The binder, a nanobody (VHH) of 122 residues, covered a largely hydrophobic patch on a GAF domain-containing protein from Gammaproteobacteria. This surface was formed by strand residues, the side of a helix and the adjoining loops. All structures and outcomes below were computed rather than measured, and each statement about binding rests on a prediction of the interface.

Target sequence: MPFVNIKQSFSEWQERLNTLAEHSGLHSILIMESKPDTMEVVVANEQPIYHVGDCGPKSRQPGCHELYCERVVDTAQPVFIPDASIDDEWKGNEDYVKFNLGVYLGFPLVNQGVVVGTICALNDKTFDFNEGSPSVCSELVQLKTDIELAF

Starting binder sequence: QVQLQESGGGLVQPGGSLRLSCAASGFPLLVYAMSWVRQAPGEGREWVSAISYDEDEIYYADSVKGRFTIARDNVKNTLYLLMDSLKSDDTAVYYCARMEGGDVLSDEGAIWGQGTQVTVSS

Predicted structure:
């Protein structure tokens, strides 16, 4: 059960996500678990949209649009969406349509060769993930590494 | 606006060295697999080298293995190709590419730069 240790250390992980979100200006930073039919929030920074235990259905269900993090899991590759509003593939995405979260960067979380979740960021405004020293993108990659070690 | 801009090409003698740069804008370089591809006059495009987003996988075509090194600088958001022991057969326009799929050897959906000319001649 790869997320047991993450859940047991929830406060430490949330504080890391809070710190990065505060210093970078990102709206949401999430640790997500991939389940057969849903993506579930395991840890989130403090913000009004995503809460621990929130689930989004995967797109194999009729009428469900593909989730950003679903693409990360299915491809085992990072996904970067700079602006969902001008992307025919993503402009119907529910997080964008409902919450104006049209900026996404997500990385796969791997346990024993299997993608089990994502570490990702969402924003409602254009965002430069190369900004900072170290860059916000590098900080997300470091989070990916640390989370994977905690499995 | 996604763009790739190559530079650093030029005229060099056989056995010489060059460092090509590919400046990326509009996206963070380290989230994509990146590659170098070259095209000699009258030829099709030839894959040269590729690097995965996490740098765990680095690939070279047999024709350049041991002579070329792919690298990147995430601070400058720039991909490099360090070319040593250049031969006349290396004369080509060199393009960097952002790969869009899981197959680093497929150019389907790739985004390309404008290219930089490398000429190896005595």
């Amino acid at each position: 059960m790869p997320f047991v240790n993450i859940k047991q250390s929830f406060s430490e992980w949330q504080e890391r996500l809070n710190t990065l979100a505060e210093h970078s200006g990102l709206h949401s930073i999430l640790i997500m678990e991939s389940k057969p039919d849903t993506m579930e929030v395991v840890v989130a920074n403090e913000q009004p949209i995503y809460h621990v235990g929130d689930c989004g259905p995967k797109s194999r269900q009729p009428g469900c649009h593909e989730l950003y993090c679903e693409r990360v899991v299915d491809t085992a590759q990072p996904v970067f969406i700079p602006d969902a509003s001008i992307d025919d593939e993503w402009k119907g995405n529910e997080d964008y349509v409902k919450f104006n979260l049209g900026v996404y960067l997500g990385f796969p979380l791997v346990n024993q060769g299997v993608v089990v979740g994502t570490i990702c960021a969402l924003n409602d405004k254009t965002f430069d993930f190369n900004e900072g020293s170290p860059s916000v993108c590098s900080e997300l990659v470091q989070l990916k590494t640390d989370i994977e070690l905690a499995f | 606006q996604v763009q790739l801009q190559e530079s650093g090409g030029g005229l060099v003698q056989p056995g010489g060295s060059l460092r090509l740069s590919c400046a990326a804008s509009g996206f963070p370089l380290l989230v994509y697999a990146m590659s170098w591809v070259r095209q000699a006059p009258g030829e099709g495009r030839e894959w040269v080298s590729a690097i995965s987003y996490d740098e765990d996988e680095i690939y070279y075509a047999d024709s350049v293995k041991g002579r070329f090194t792919i690298a990147r600088d995430n601070v400058k958001n720039t991909l490099y190709l360090l070319m040593d022991s250049l031969k006349s057969d290396d004369t080509a326009v060199y393009y960097c590419a952002r790969m869009e799929g899981g197959d680093v050897l497929s150019d389907e959906g790739a985004i390309w730069g404008q290219g930089t000319q490398v000429t190896v001649s005595s």

Residues were numbered sequentially along each chain. At the start, most contacts came from the binder's CDR1 loop, whose Phe27, Pro28, Leu30, Val31 and Tyr32 together covered target Pro78, Phe80, Leu105, Phe107, Cys137 and Val141. Binder Tyr53, in CDR2, also lay against target Pro78. Each round began from the best design so far, termed the parent sequence, and was compared with it.

## Round 1: P28L and G109K

Here P28L and G109K together lowered predicted binding. Binder Pro28 had rested against target Phe80 and Cys137, whereas Gly109, in CDR3, had no consistent contact. The variant could not be placed reliably on the target. Loss of the proline was the likelier cause, although the replacements were not tested separately.

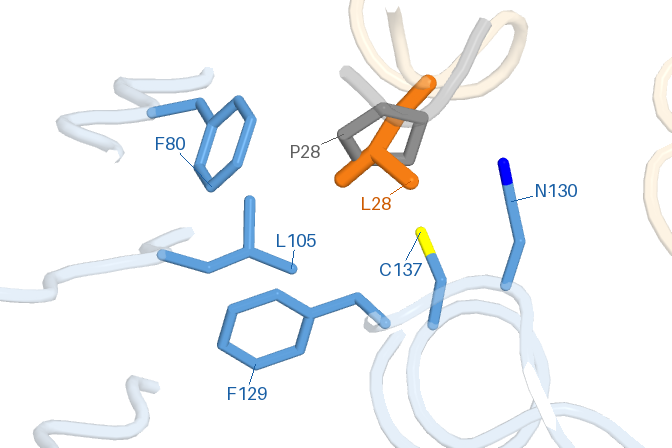
P28L beside target Phe80, Leu105 and Cys137, with the old side chain in gray, the new one in orange and target residues in blue. The close-ups each come from a single predicted structure, whose polar contacts are dashed; the description keeps to bonds found in a majority of the models.

## Round 2: P28N

Swapping in P28N left the nanobody a weaker predicted binder, with no dependable model of the complex. Asparagine is polar and more flexible than proline, so it may have suited target Phe80 and Cys137 poorly while also loosening CDR1.

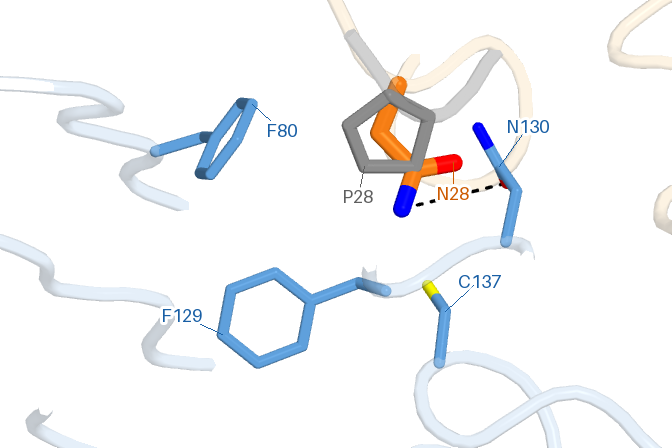
P28N with target Phe80, Asn130 and Cys137.

## Round 3: G26V

The G26V variant was predicted to bind more weakly than the parent sequence. Binder Gly26 had only grazed target Phe80, and the variant's placement was uncertain, so contacts did not explain the result. Possibly the start of CDR1 needed a backbone conformation that glycine adopts more readily than β-branched valine.

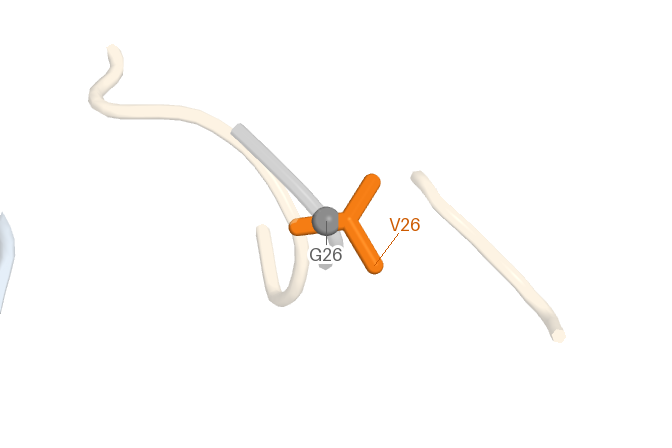
G26V, with no target residue near enough to be drawn.

## Round 4: L30S and Y53W

Here L30S combined with Y53W reduced computed binding. Binder Leu30 had lain against target Phe107, Cys137 and Val141, and binder Tyr53 against target Pro78. Serine removed nonpolar surface at one site and tryptophan added bulk at the other, but without a reliable bound structure this round could not distinguish their effects.

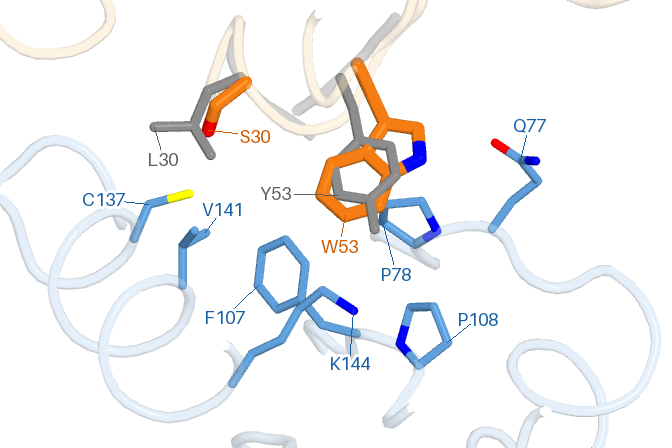
L30S and Y53W among target Pro78, Phe107, Cys137, Val141 and Lys144.

## Round 5: F27I

Introducing F27I gave a weaker predicted binder. Binder Phe27 had packed against target Phe80 and formed a backbone hydrogen bond to target Asn130. The new contacts could not be established, but branched isoleucine was plausibly a poor substitute for a flat ring beside an aromatic partner.

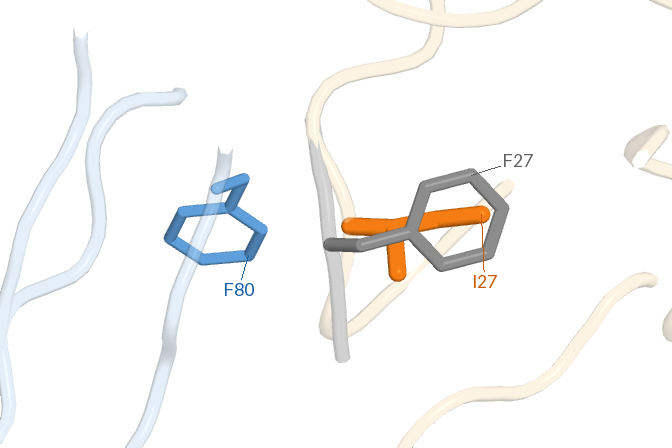
F27I beside target Phe80.

## Round 6: L30D

The L30D variant bound less well than the parent sequence in the prediction, and its orientation was unresolved. In the parent's arrangement, aspartate would have faced target Phe107, Cys137 and Val141, which probably offered little compensation for stripping water from a charged group.

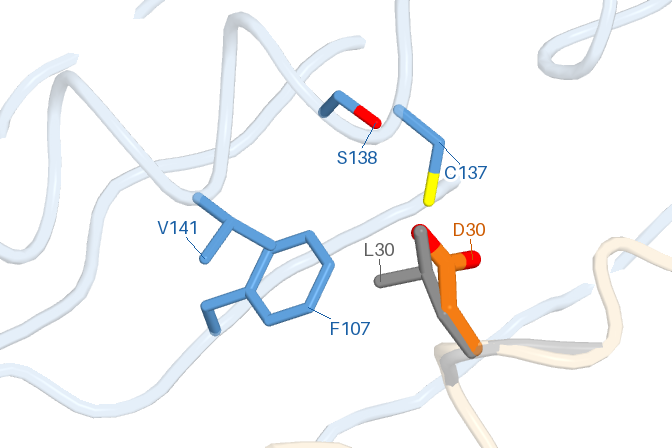
The L30D variant laid onto the earlier design's pose, with target Phe107, Cys137, Ser138 and Val141.

## Round 7: F27L and G102S

Here F27L with G102S lowered modelled binding, and no convincing complex emerged. Binder Gly102, in CDR3, had only brushed target Gln77, while binder Phe27 had been part of the main interface. The result agreed with round 5 in suggesting that an aliphatic residue could not replace the ring against target Phe80, although G102S may have contributed.

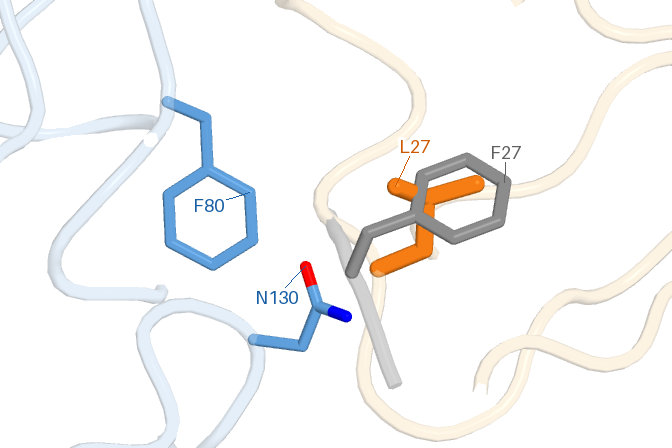
F27L with target Phe80 and Asn130.

## Round 8: L30I

Swapping in L30I left the nanobody about as good a predicted binder as before, and the replacement was not adopted. Of leucine's partners, target Phe107, Cys137 and Val141, isoleucine retained only Val141. Set beside L30D, this suggested that aliphatic character mattered more here than the exact set of contacts.

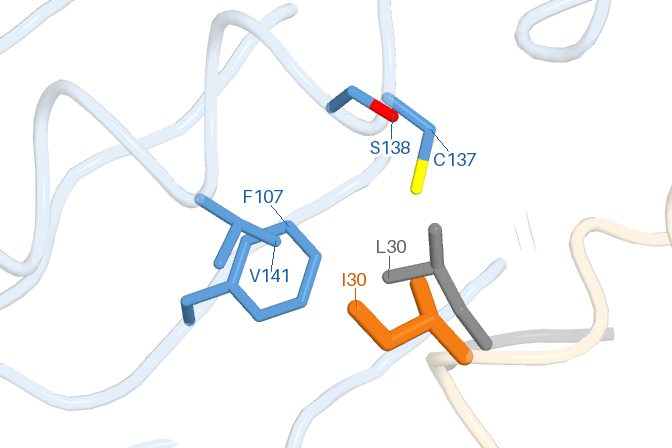
L30I with target Phe107, Cys137 and Val141.

## Round 9: F27I and Y32W

The variant carrying F27I and Y32W was a weaker predicted binder than the parent sequence. Both original rings had contacted target Phe80, and neither new side chain could be located with confidence. Since F27I alone had been unfavorable, the round showed only that Y32W did not rescue it.

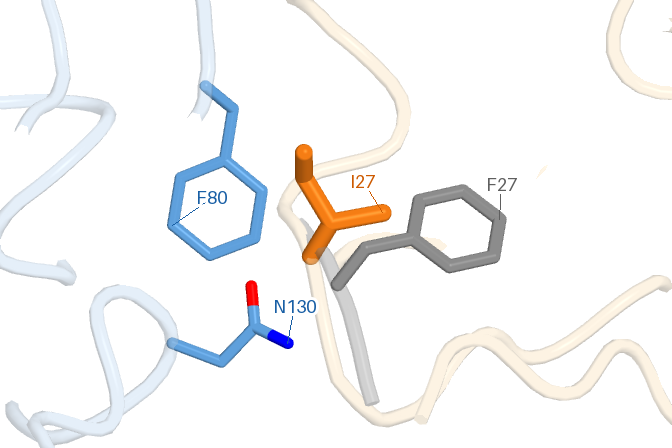
F27I near target Phe80 and Asn130.

## Round 10: P28I and L30F

Here P28I and L30F jointly weakened predicted binding, leaving the binding mode uncertain. The original residues had both touched target Cys137, with binder Pro28 also reaching target Phe80. Both replacements were nonpolar, so hydrophobicity alone appeared insufficient. Lost rigidity at position 28, excess bulk at position 30, or both may have been responsible.

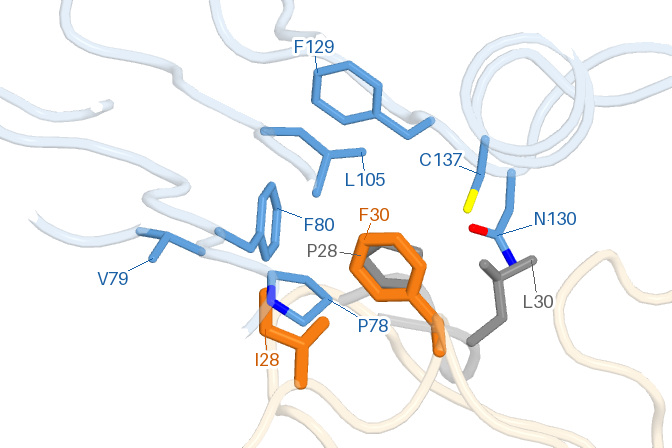
P28I and L30F with target Pro78, Phe80, Leu105 and Cys137.

## Round 11: Y32M and Y53H

Introducing Y32M and Y53H produced a weaker binder in the model. The two tyrosines had contacted target Phe80 and Pro78, respectively, and no trustworthy contacts were obtained for their successors. Flexible methionine and the smaller, polar histidine ring could each have covered these nonpolar residues less well. The starting design remained the parent sequence.

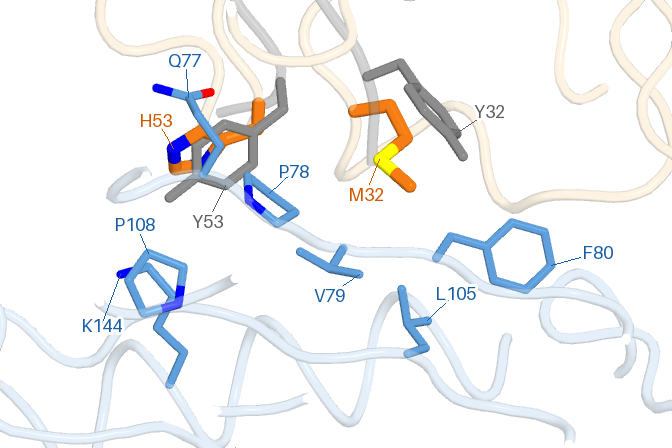
Y32M and Y53H with target Pro78, Phe80 and Lys144.

## Round 12: Y53W

The Y53W variant was a stronger predicted binder than the parent sequence and was carried forward. Tyrosine had packed only against target Pro78, whereas tryptophan also reached target Phe107 and Lys144. The larger indole presumably spanned more of this surface, outweighing the contact that binder Leu30 lost with target Phe107. In retrospect, this implicated L30S in the result of round 4.

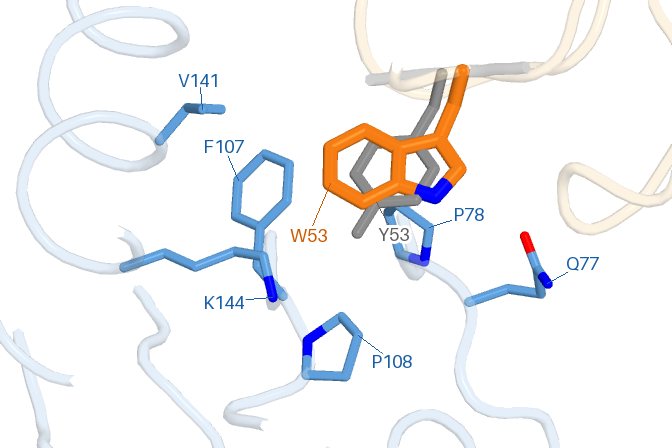
Y53W with target Pro78, Phe107, Pro108 and Lys144.

## Round 13: P28T

Here P28T sharply lowered predicted binding, and the binder no longer had a well-defined position on the target. Threonine is close to proline in size but adds a hydroxyl and lacks the ring. Together with the asparagine, leucine and isoleucine variants, this suggested that target Phe80 and Cys137 were best met by a compact, nonpolar residue that also constrained the loop.

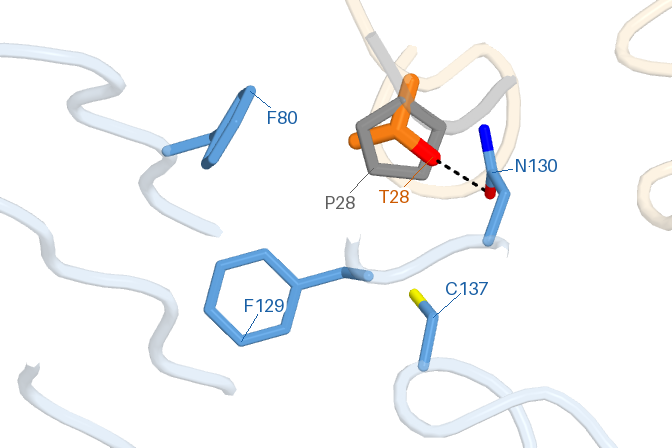
P28T with target Phe80, Asn130 and Cys137.

## Round 14: L30V and V31A

Swapping in L30V and V31A made the nanobody a stronger predicted binder, and both joined Y53W in the parent sequence. Binder Val30 kept the contacts with target Cys137 and Val141 and regained that with Phe107. Binder Val31 had packed against target Pro78, Leu105 and Phe107, whereas alanine only skimmed Pro78, Phe80 and Leu105. Meanwhile, binder Pro28 gained a contact with target Leu105. The smaller side chains may have let CDR1 settle more snugly, although neither replacement could be credited alone.

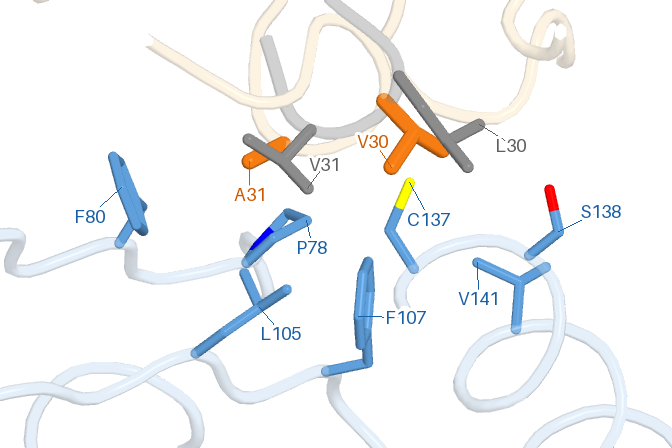
L30V and V31A with target Pro78, Leu105, Phe107, Cys137 and Val141.

## Round 15: V104L

The V104L variant was computed to bind more strongly than the parent sequence and was retained. Neither valine nor leucine at this CDR3 position touched the target consistently, so contacts did not account for the gain. An indirect effect on loop conformation was possible.

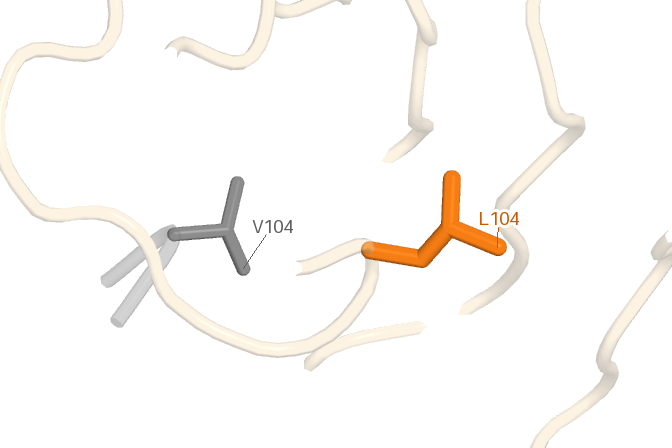
V104L, with the old binder laid onto the new pose and no target residue near enough to be drawn.

## Round 16: F27H and Y32F

Here F27H with Y32F greatly lowered predicted binding, and neither was kept. Binder His27 preserved the backbone hydrogen bond to target Asn130 but lost the packing against target Phe80, which binder Phe32 maintained. A new hydrogen bond from binder Asn77 to target Asn130 evidently did not compensate. The more polar ring at position 27 was the likelier cause, though removal of the tyrosine hydroxyl was not tested alone.

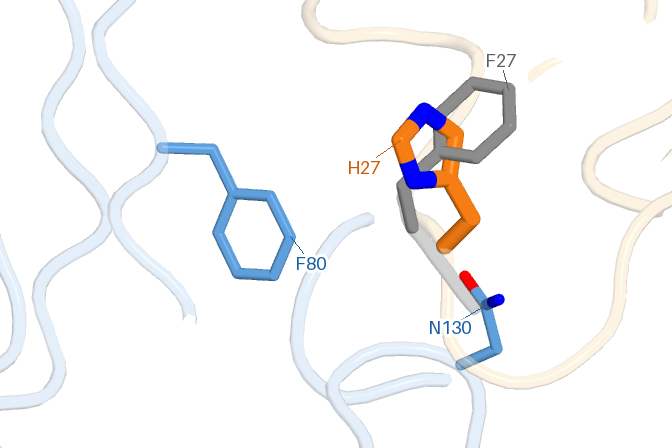
F27H with target Phe80 and Asn130.

## Final design and preferences of the target

The best design carried L30V, V31A, Y53W and V104L. It ranked far above the start in predicted binding, and its interface was modelled with moderate confidence.

Final binder sequence: QVQLQESGGGLVQPGGSLRLSCAASGFPLVAYAMSWVRQAPGEGREWVSAISWDEDEIYYADSVKGRFTIARDNVKNTLYLLMDSLKSDDTAVYYCARMEGGDLLSDEGAIWGQGTQVTVSS

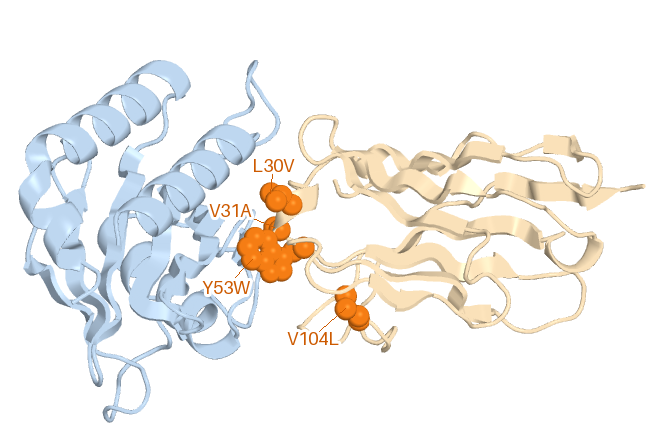
The final complex, with the target in pale blue, the binder in pale orange and side chains that differ from the start as orange spheres.

The predictions favored a closely fitted, mostly nonpolar interface built from CDR1 and one CDR2 residue. Binder Phe27, Pro28 and Tyr32 clustered on target Phe80, with the proline extending to target Leu105 and Cys137 and the backbone of residue 27 bonded to target Asn130. Position 30 suited a modest aliphatic side chain against target Phe107, Cys137 and Val141, the best combination being valine with alanine at position 31. Position 53 suited a large aromatic, and tryptophan there finally contacted target Pro78, Phe107, Pro108 and Lys144. Leucine was preferred to valine at binder position 104, without a direct contact to explain it.

The predictions disfavored every variant that replaced binder Gly26, Phe27 or Pro28, as well as aspartate and probably serine at position 30. Binder Tyr32 was only ever changed alongside another residue, so the case for preserving it was less certain.